Biochemist: The target is the bacterial NADH-quinone oxidoreductase subunit NuoE.

Its sequence is: MVISAETRAAIDAEIAKYPKRRGALLPALHLVQKQTGWISPETAQELAAIFEIHPIEVMEVVTFYNMFYDRPQGRHHVYVCTNLPCSLRGARDLLKEIEQHLGIESGETTPDGRITLGHEECLGACAWAPMLRIGAQYHENLDVETAKRLLDELK

The starting minibinder is: GEEEKIRKLKKKMEEYVKINEKLLKKGKISRRKLKMIKELHKKFLKDPKYYLWFFEQYEDELIEERKKQ

Structure prediction before any mutation:
């Protein structure tokens, strides 16, 4: 069982709040992702058994909602803004430098499991470019060396 | 090989979408459920190799259950 006894107990507590157990599927997915970092095939199968549904029905929910990960994740999610205003201020050069520094491409995770790198288009905020996001925290007006230092400090 | 498995699974997923479209017309599933199914199909089409391992175990069983409805 990949889902721990603690996480299972929390899932059971969420199920108890609903007239039908299916009502707790989204909370249960959050609990599993908190424990394991992503919704793996194994945890999807375990959730399917708990909720008495097919594993494909779990994956339909996982892929539909953008807060769930269906791929292994590093401990830190790092995103570089690449929309047009950020690109004009050097965001693509920053992304390339970060890829070289970490030894991975956007969409990949460092071999030590520390960082999953991505890029995203931000709406309207690019007056502060170049910028990146680490988890929920934004870092603005970056140069390459400051960005590298921020990433090297992530554990 | 793997390309043949991907080709077969693509056909099965197309069938699964069509079956669920009929179920929507019958009122047996919601529009949200169909949208979820279509989004998963779209993810499979973008990266079939990654999703192949997951779907090959379950697709026939699920299709047969939906046909009975």
């Amino acid at each position: 069982m990949v889902i721990s006894a603690e996480t299972r107990a929390a899932i059971d507590a969420e199920i108890a709040k609903y007239p039908k157990r299916r009502g707790a599927l989204l909370p249960a997915l959050h609990l599993v992702q908190k424990q394991t970092g992503w919704i793996s095939p194994e945890t999807a199968q375990e959730l399917a058994a708990i909720f008495e549904i097919h594993p494909i029905e779990v994956m339909e929910v996982v892929t539909f909602y953008n807060m769930f990960y269906d791929r292994p994740q590093g401990r830190h999610h790092v995103y570089v803004c690449t929309n047009l205003p950020c690109s004009l201020r050097g965001a693509r050069d920053l992304l390339k430098e970060i890829e070289q520094h970490l030894g991975i491409e956007s969409g990949e995770t460092t071999p030590d499991g520390r960082i999953t790198l991505g890029h995203e288009e931000c709406l309207g905020a690019c007056a502060w470019a170049p910028m990146l996001r680490i988890g929920a925290q934004y870092h603005e007006n970056l140069d390459v060396e400051t960005a590298k230092r921020l990433l090297d400090e992530l554990k | 090989g793997e390309e043949e498995k991907i080709r077969k699974l693509k056909k099965k997923m197309e069938e699964y979408v069509k079956i669920n479209e009929k179920l929507l017309k019958k009122g047996k599933i919601s529009r949200r459920k169909l949208k979820m199914i279509k989004e998963l199909h779209k993810k499979f089409l973008k990266d079939p190799k990654y999703y192949l391992w997951f779907f090959e175990q379950y697709e026939d069983e699920l299709i047969e259950e939906r046909k009975k409805q």

Structural biologist: Every structure and outcome here comes from computed predictions of the interface, not from measurements.

Biochemist: With E39R, does the binder become less sticky toward the target?

Structural biologist: No, it is predicted to be about equally sticky. The binder's E39, on helix 2, lies against target F64. Arginine keeps that contact and adds a hydrogen bond to the F64 backbone, while binder F54 loses touch with target P41. With no net gain, the starting design stays.

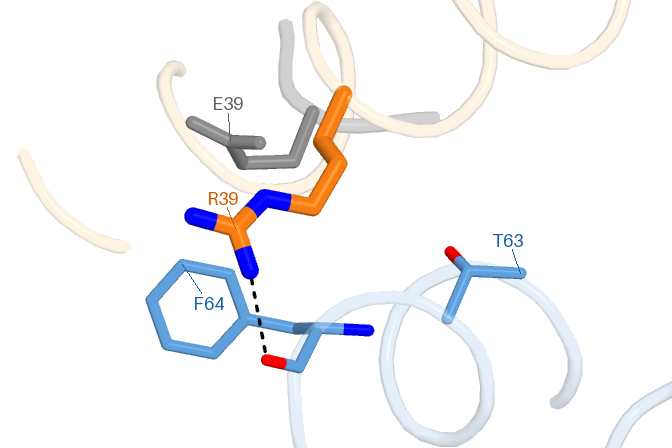
E39R beside target T63 and F64, with the old side chain in gray, the new one in orange and target residues in blue. The close-ups each come from a single predicted structure, whose polar contacts are dashed; the discussion ignores those that don't recur across predictions.

Biochemist: Could M36R cost the binder some of its grip?

Structural biologist: Yes, the modelled grip loosens. The methionine, on helix 2, rests against the aromatic rings of target F64 and Y65. Arginine contacts target E60, V61 and F64, but gives up Y65 and brings its positive charge near target R22. That repulsion may contribute to the loss.

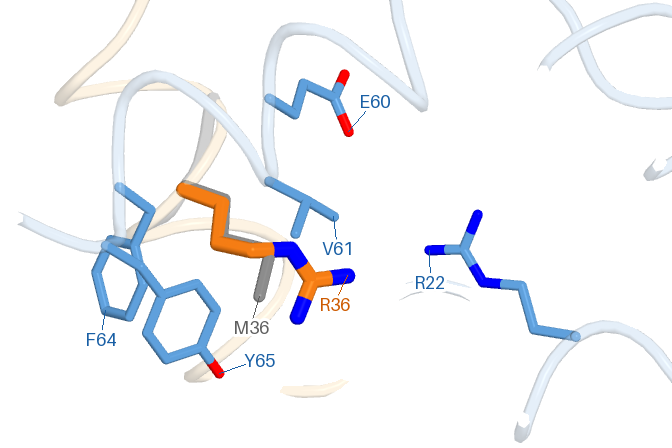
M36R with target R22, E60, V61, F64 and Y65.

Biochemist: Assuming the I37Y variant were built, would it bind better than the best design so far?

Structural biologist: Probably not; it is predicted to fall short. Isoleucine touches target E60, and tyrosine reaches target I56 as well. However, binder M36 parts from target Y65 and binder E39 from target F64, suggesting that the bulkier ring disturbs how helix 2 sits.

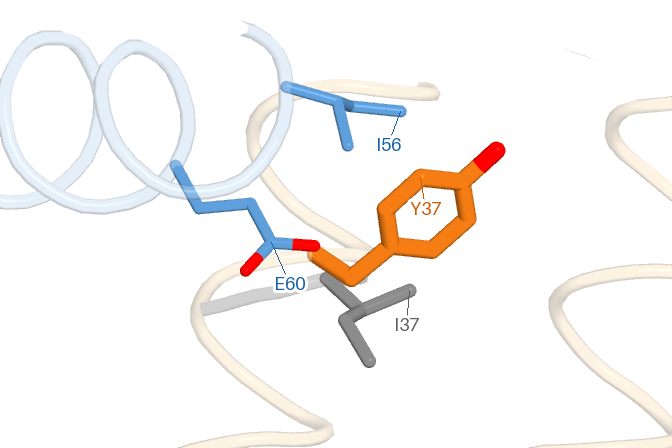
I37Y next to target I56 and E60.

Biochemist: Is binding lower or higher after M36R/D47N?

Structural biologist: Far lower, by prediction. Originally, binder M36 meets target F64 and Y65, and D47, in a binder loop, forms a salt bridge with target R71. The variant cannot be placed reliably, so its contacts are unknown. As it fares worse than M36R alone, removing the aspartate's charge plausibly adds to the damage.

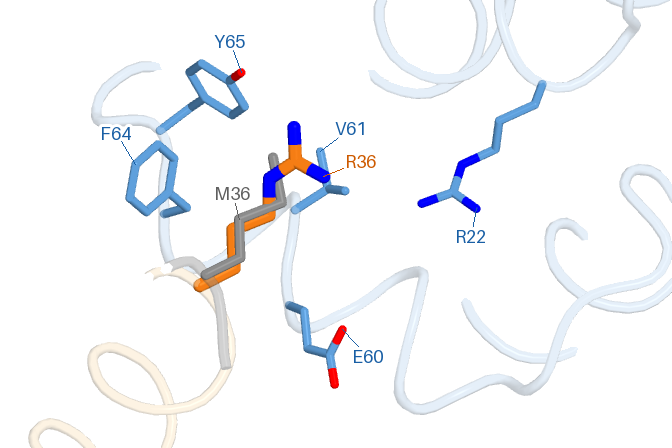
The M36R substitution amid target R22, E60, V61, F64 and Y65.

Biochemist: Does R32Y/W53E make the binder less sticky?

Structural biologist: Yes, much less sticky in the model. Binder R32 only grazes target F64 and Y65, while binder W53, on helix 3, leans on target P41. No dependable arrangement emerges for the variant. A charged glutamate may suit that nonpolar proline poorly, but the two substitutions cannot be judged apart.

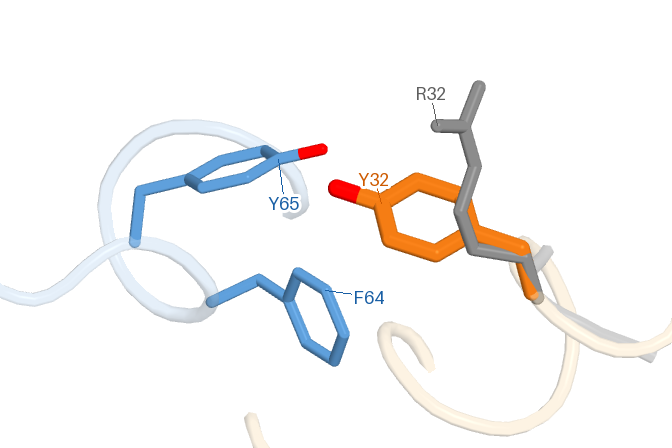
R32Y near target F64 and Y65, with the variant laid onto the earlier design's pose.

Biochemist: Could E65M weaken the binder's grip?

Structural biologist: No, the predicted grip stays about as before. The glutamate, on helix 3, touches target H54 and hydrogen-bonds to it. Methionine keeps the contact without the bond, and binder Y58 now also meets that histidine. The bond seems dispensable, or its loss is offset.

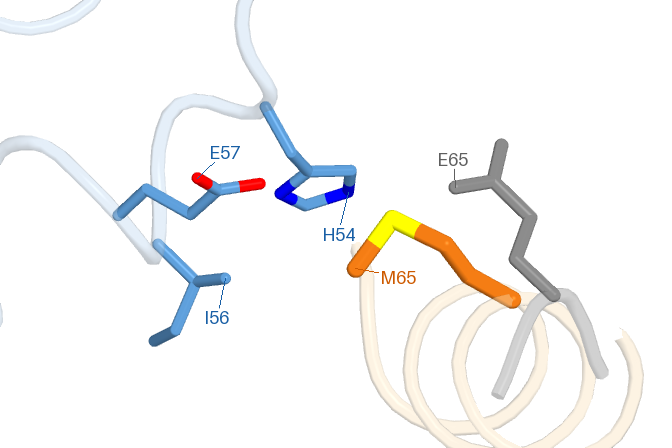
E65M with target H54, I56 and E57.

Biochemist: If Y50K/E61F were built, would it beat the best design so far?

Structural biologist: Probably not; its computed binding is weaker. Binder Y50 hydrogen-bonds to the backbone of target D70 and lies along target R71, while binder E61 touches target H54. The variant's position is too uncertain to describe new contacts, and this pair alone cannot show which substitution is responsible.

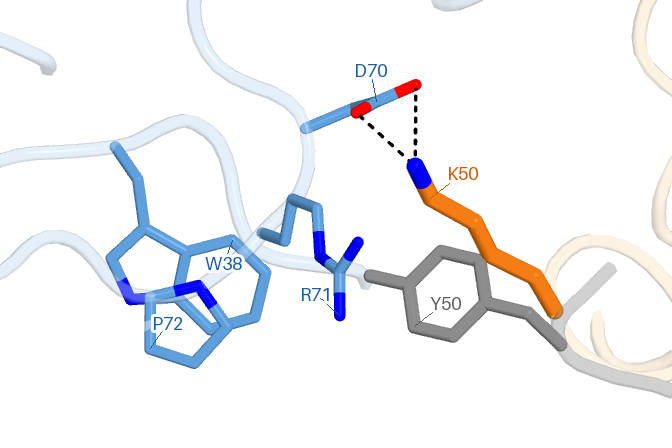
Y50K beside target W38, D70, R71 and P72.

Biochemist: Does binding go down or up with F55Y/Y58I?

Structural biologist: Neither; it is predicted to be essentially the same. Either aromatic ring at binder position 55 rests on target I56. Isoleucine at 58 gives up the tyrosine's hydrogen bond and packing with target Q45, but keeps target P55 and gains I56. Nonpolar contact may make up for the lost bond.

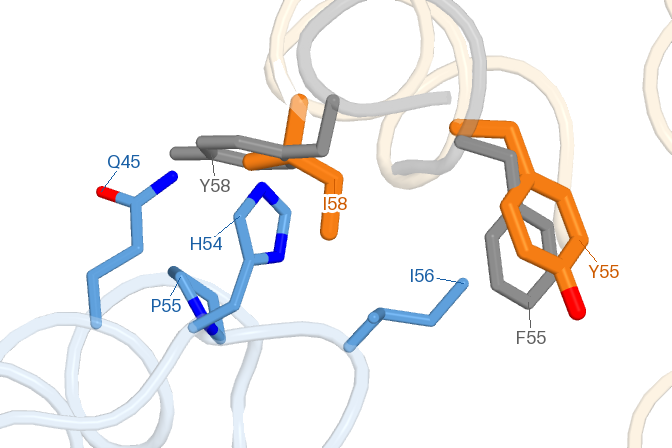
F55Y and Y58I with target Q45, H54, P55 and I56.

Biochemist: With M36Q, does the binder become less sticky?

Structural biologist: No, it should be about equally sticky, according to the prediction. Glutamine keeps the methionine's contact with target F64 and trades target Y65 for E60. It is similar in length and, unlike arginine, uncharged, which may be why it is tolerated.

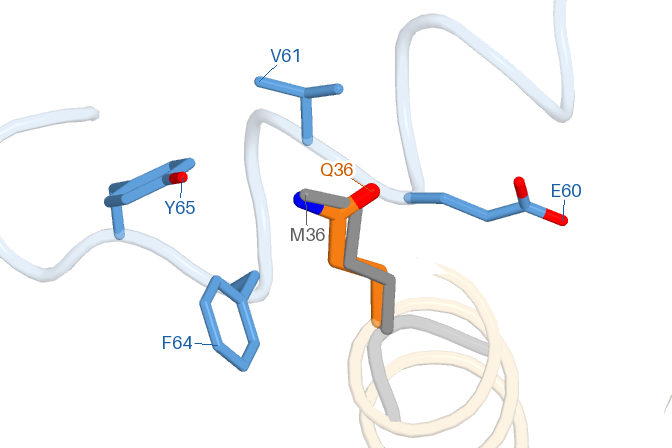
M36Q among target E60, V61, F64 and Y65.

Biochemist: Could Y50F/L62K cost the binder some grip?

Structural biologist: Yes, the grip is expected to loosen. Phenylalanine stays against target D70 and R71 but lacks the hydroxyl for the tyrosine's hydrogen bond. Meanwhile, binder L62 nestles against target H54 and I56, whereas lysine finds no lasting contact. Either loss could matter.

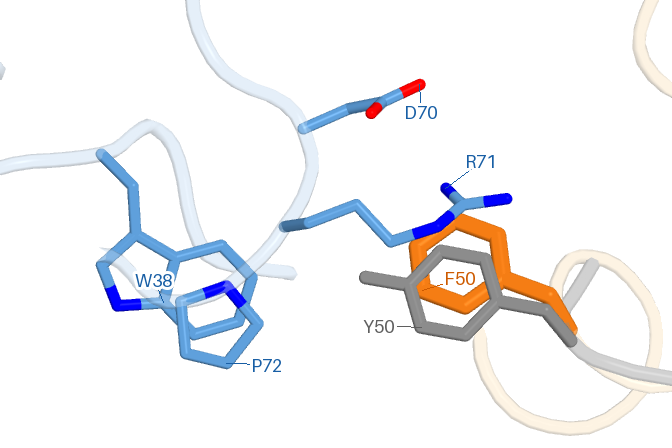
Y50F with target W38, D70, R71 and P72.

Biochemist: Would a K35E variant outperform the best design so far at binding?

Structural biologist: Probably not; the prediction has them even. The lysine lies against target F64, which the shorter glutamate only brushes. Since even a charge reversal makes little difference, this contact appears peripheral.

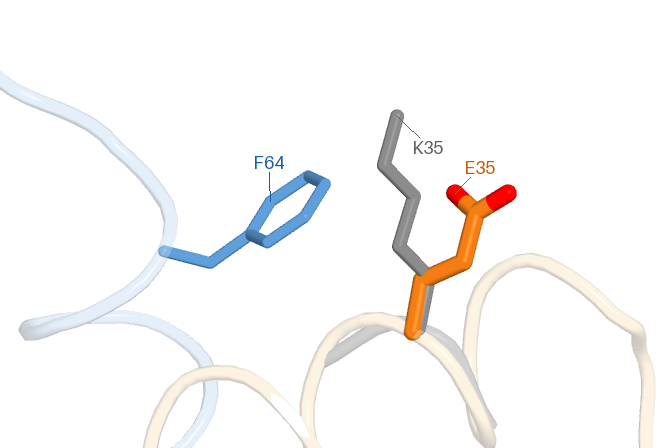
K35E next to target F64.

Biochemist: Is binding lower or higher after E65L?

Structural biologist: Neither; computed binding is essentially unchanged. The glutamate's hydrogen bond and packing with target H54 both go, and leucine makes no consistent contact in their place. Together with E65M, this suggests that binder position 65 contributes little.

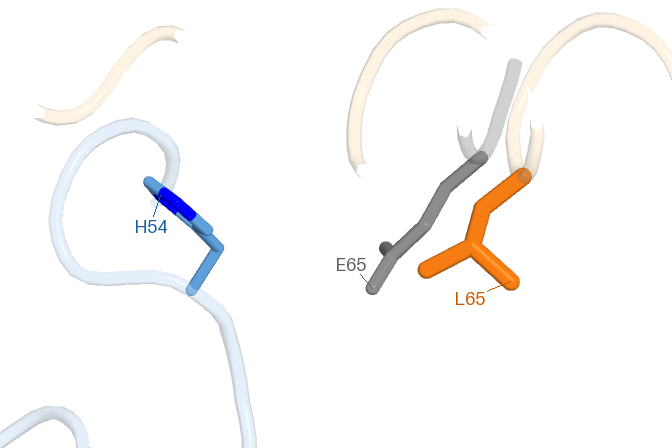
E65L beside target H54.

Biochemist: Does M36N leave the binder less sticky?

Structural biologist: Yes, it is predicted to be less sticky. Where methionine reaches target F64 and Y65, the asparagine variant has no trustworthy placement. Asparagine is one carbon shorter than the tolerated glutamine, so this position probably needs reach as well as neutrality.

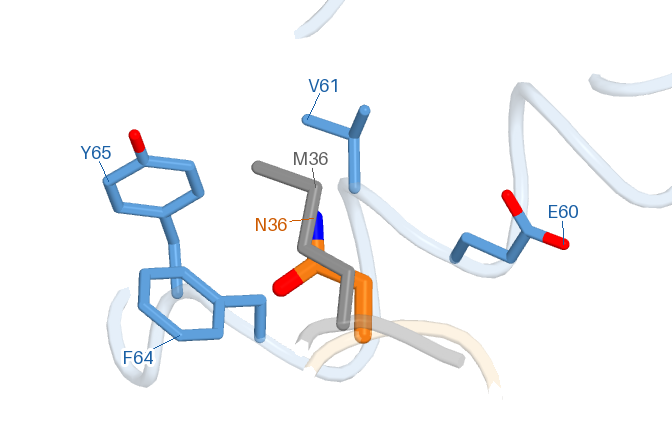
M36N with target E60, V61, F64 and Y65.

Biochemist: Might L62Y loosen the binder's hold?

Structural biologist: No, the modelled hold stays much as it is. Tyrosine meets target H54 and I56 just as leucine does. Elsewhere, binder Y58 gains target I56 and binder F54 loses target P41. There seems to be room for a ring here, but no reward for it.

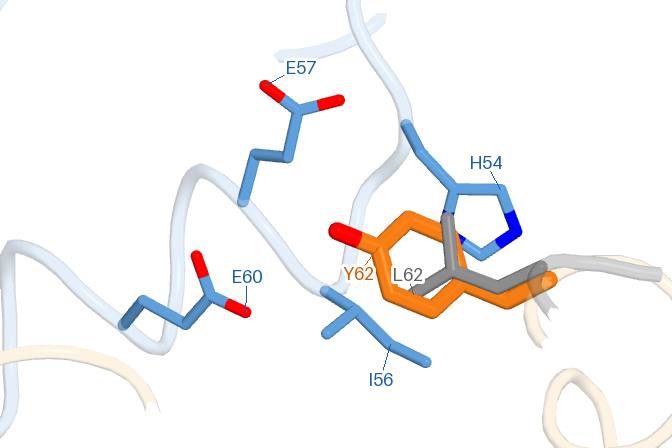
L62Y near target H54, I56, E57 and E60.

Biochemist: Assuming W53I/R66I were built, would it beat the best design so far?

Structural biologist: Probably not; they are expected to bind about equally. Isoleucine at 53 preserves the tryptophan's contact with target P41, so a smaller nonpolar group appears to suffice. Isoleucine at 66 drops the arginine's salt bridge to target E57 and replaces it with nothing stable, at no evident net cost.

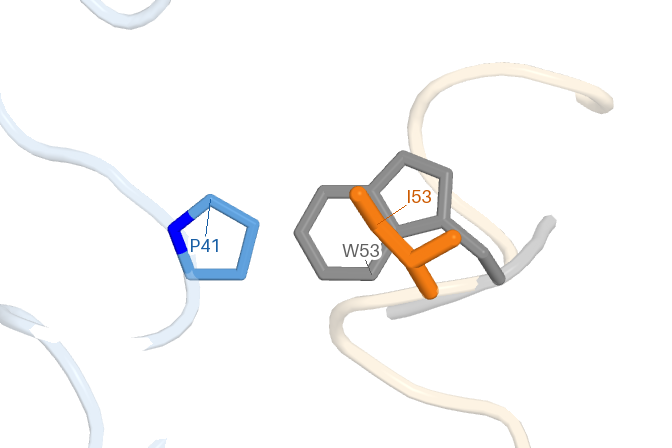
W53I beside target P41.

Biochemist: Does binding fall or rise with K43E/Y50F?

Structural biologist: It falls in the prediction. Binder K43 touches target T63 and forms a salt bridge with target D70; glutamate keeps the former but cannot pair with another acid. Phenylalanine again sits against target D70 and R71 without the hydrogen bond. Both substitutions remove a polar link to D70, and neither is isolated here.

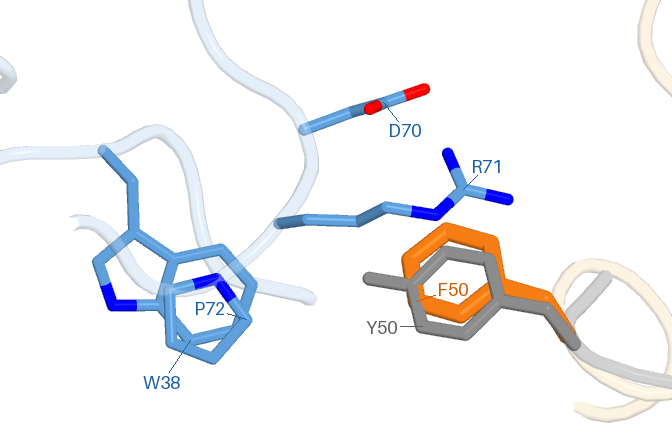
Y50F alongside target W38, D70, R71 and P72.

Biochemist: With Y50K alone, does the binder become less sticky?

Structural biologist: Yes, it is predicted to be far less sticky, and no convincing bound arrangement remains. The tyrosine's hydrogen bond to the target D70 backbone and its ring against target R71 probably form an anchor. Lysine lacks the ring and would put a positive charge beside that arginine. The contacts do not explain why Y50K/E61F suffers less.

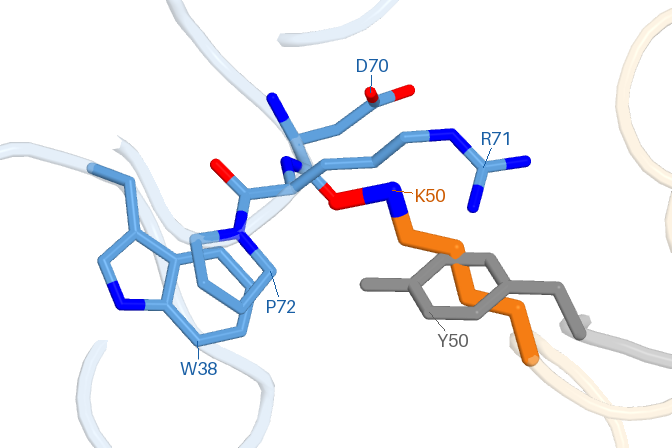
Y50K with target W38, D70, R71 and P72.

Biochemist: Could E59L/L62V cost the binder some of its grip?

Structural biologist: No, the predicted grip tightens, and this variant replaces the starting design as the best so far. Neither glutamate nor leucine at binder position 59 touches the target consistently, and valine at 62 keeps the leucine's contacts with target H54 and I56. Binder Y58 gains target I56, while binder L40 loses it and binder F54 loses target P41. Removing a charge and trimming a side chain may help helix 3 settle, but the contacts give no clear explanation, and neither substitution can take the credit alone.

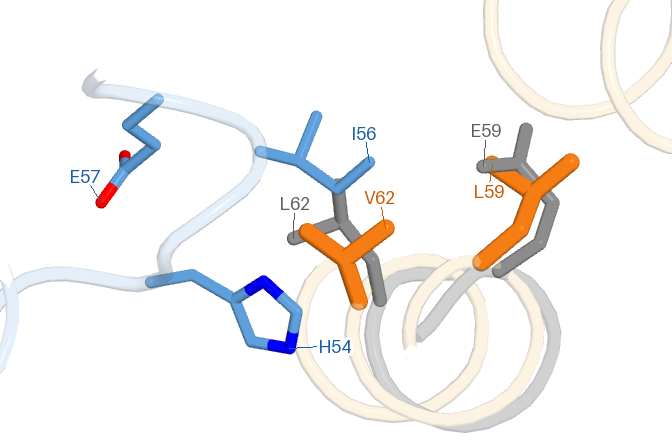
E59L and L62V with target H54, I56 and E57.

Biochemist: With E59L/L62V carried forward, is binding lower or higher after F54L?

Structural biologist: Higher, by prediction, so F54L is kept too. In this background, phenylalanine and leucine both contact target P55, I56 and M59. The gains lie nearby: binder W53 now reaches target Q45 and M59, and binder L59 meets target I56. The smaller, more flexible leucine may let helix 3 fit more snugly on this largely nonpolar patch.

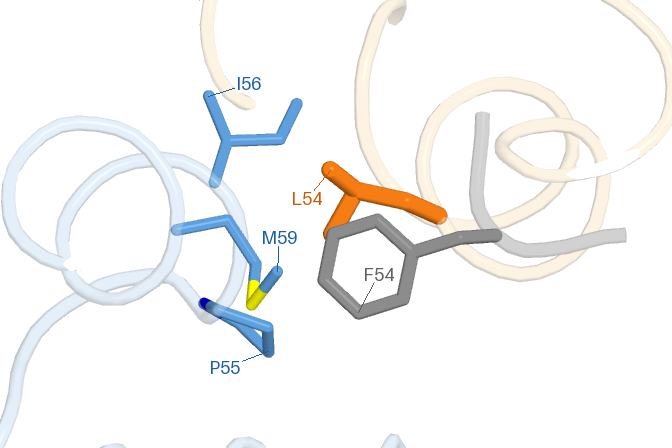
F54L against target P55, I56 and M59.

Biochemist: Which design is best overall?

Structural biologist: The one carrying F54L/E59L/L62V. It is predicted to bind far better than the starting design, and its interface is modelled with confidence.

Its sequence is: GEEEKIRKLKKKMEEYVKINEKLLKKGKISRRKLKMIKELHKKFLKDPKYYLWLFEQYLDEVIEERKKQ

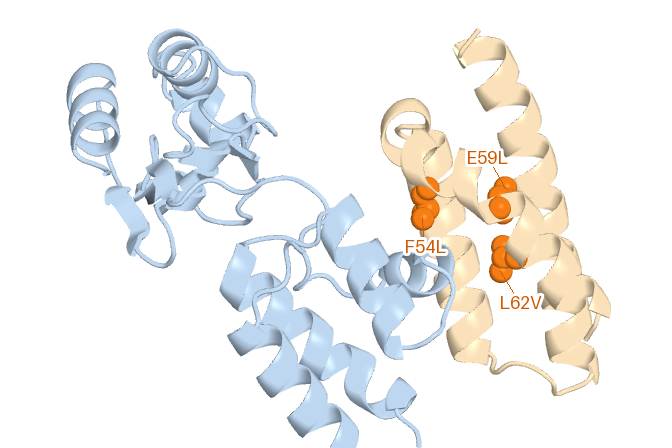
The whole final complex, with the target in pale blue, the binder in pale orange and side chains that differ from the start as orange spheres.

Biochemist: So what does this target want from a binder?

Structural biologist: The predictions favor nonpolar side chains of moderate size on helix 3, facing target H54, P55, I56 and M59. Binder L54, L59 and V62 fill that role alongside the aromatic W53, F55 and Y58. Leucine does better than phenylalanine at 54, whereas L59 and V62 are supported only as a pair.

At the target's D70 and R71 loop, they favor tyrosine at binder position 50, offering both a ring and a hydrogen bond, probably helped by the acidic binder D47. On helix 2, position 36 needs a long, uncharged side chain, methionine or glutamine, against target F64, and position 37 does better with isoleucine than with tyrosine. Binder positions 35, 39 and 65 tolerate the substitutions tried, so an added or lost hydrogen bond need not change predicted binding.

The clearest things to avoid in the binder are lysine at 50, arginine or asparagine at 36, and tyrosine at 37. The predictions also caution against R32Y, K43E, D47N, Y50F, W53E and L62K, though each of those appears only in combination with another substitution.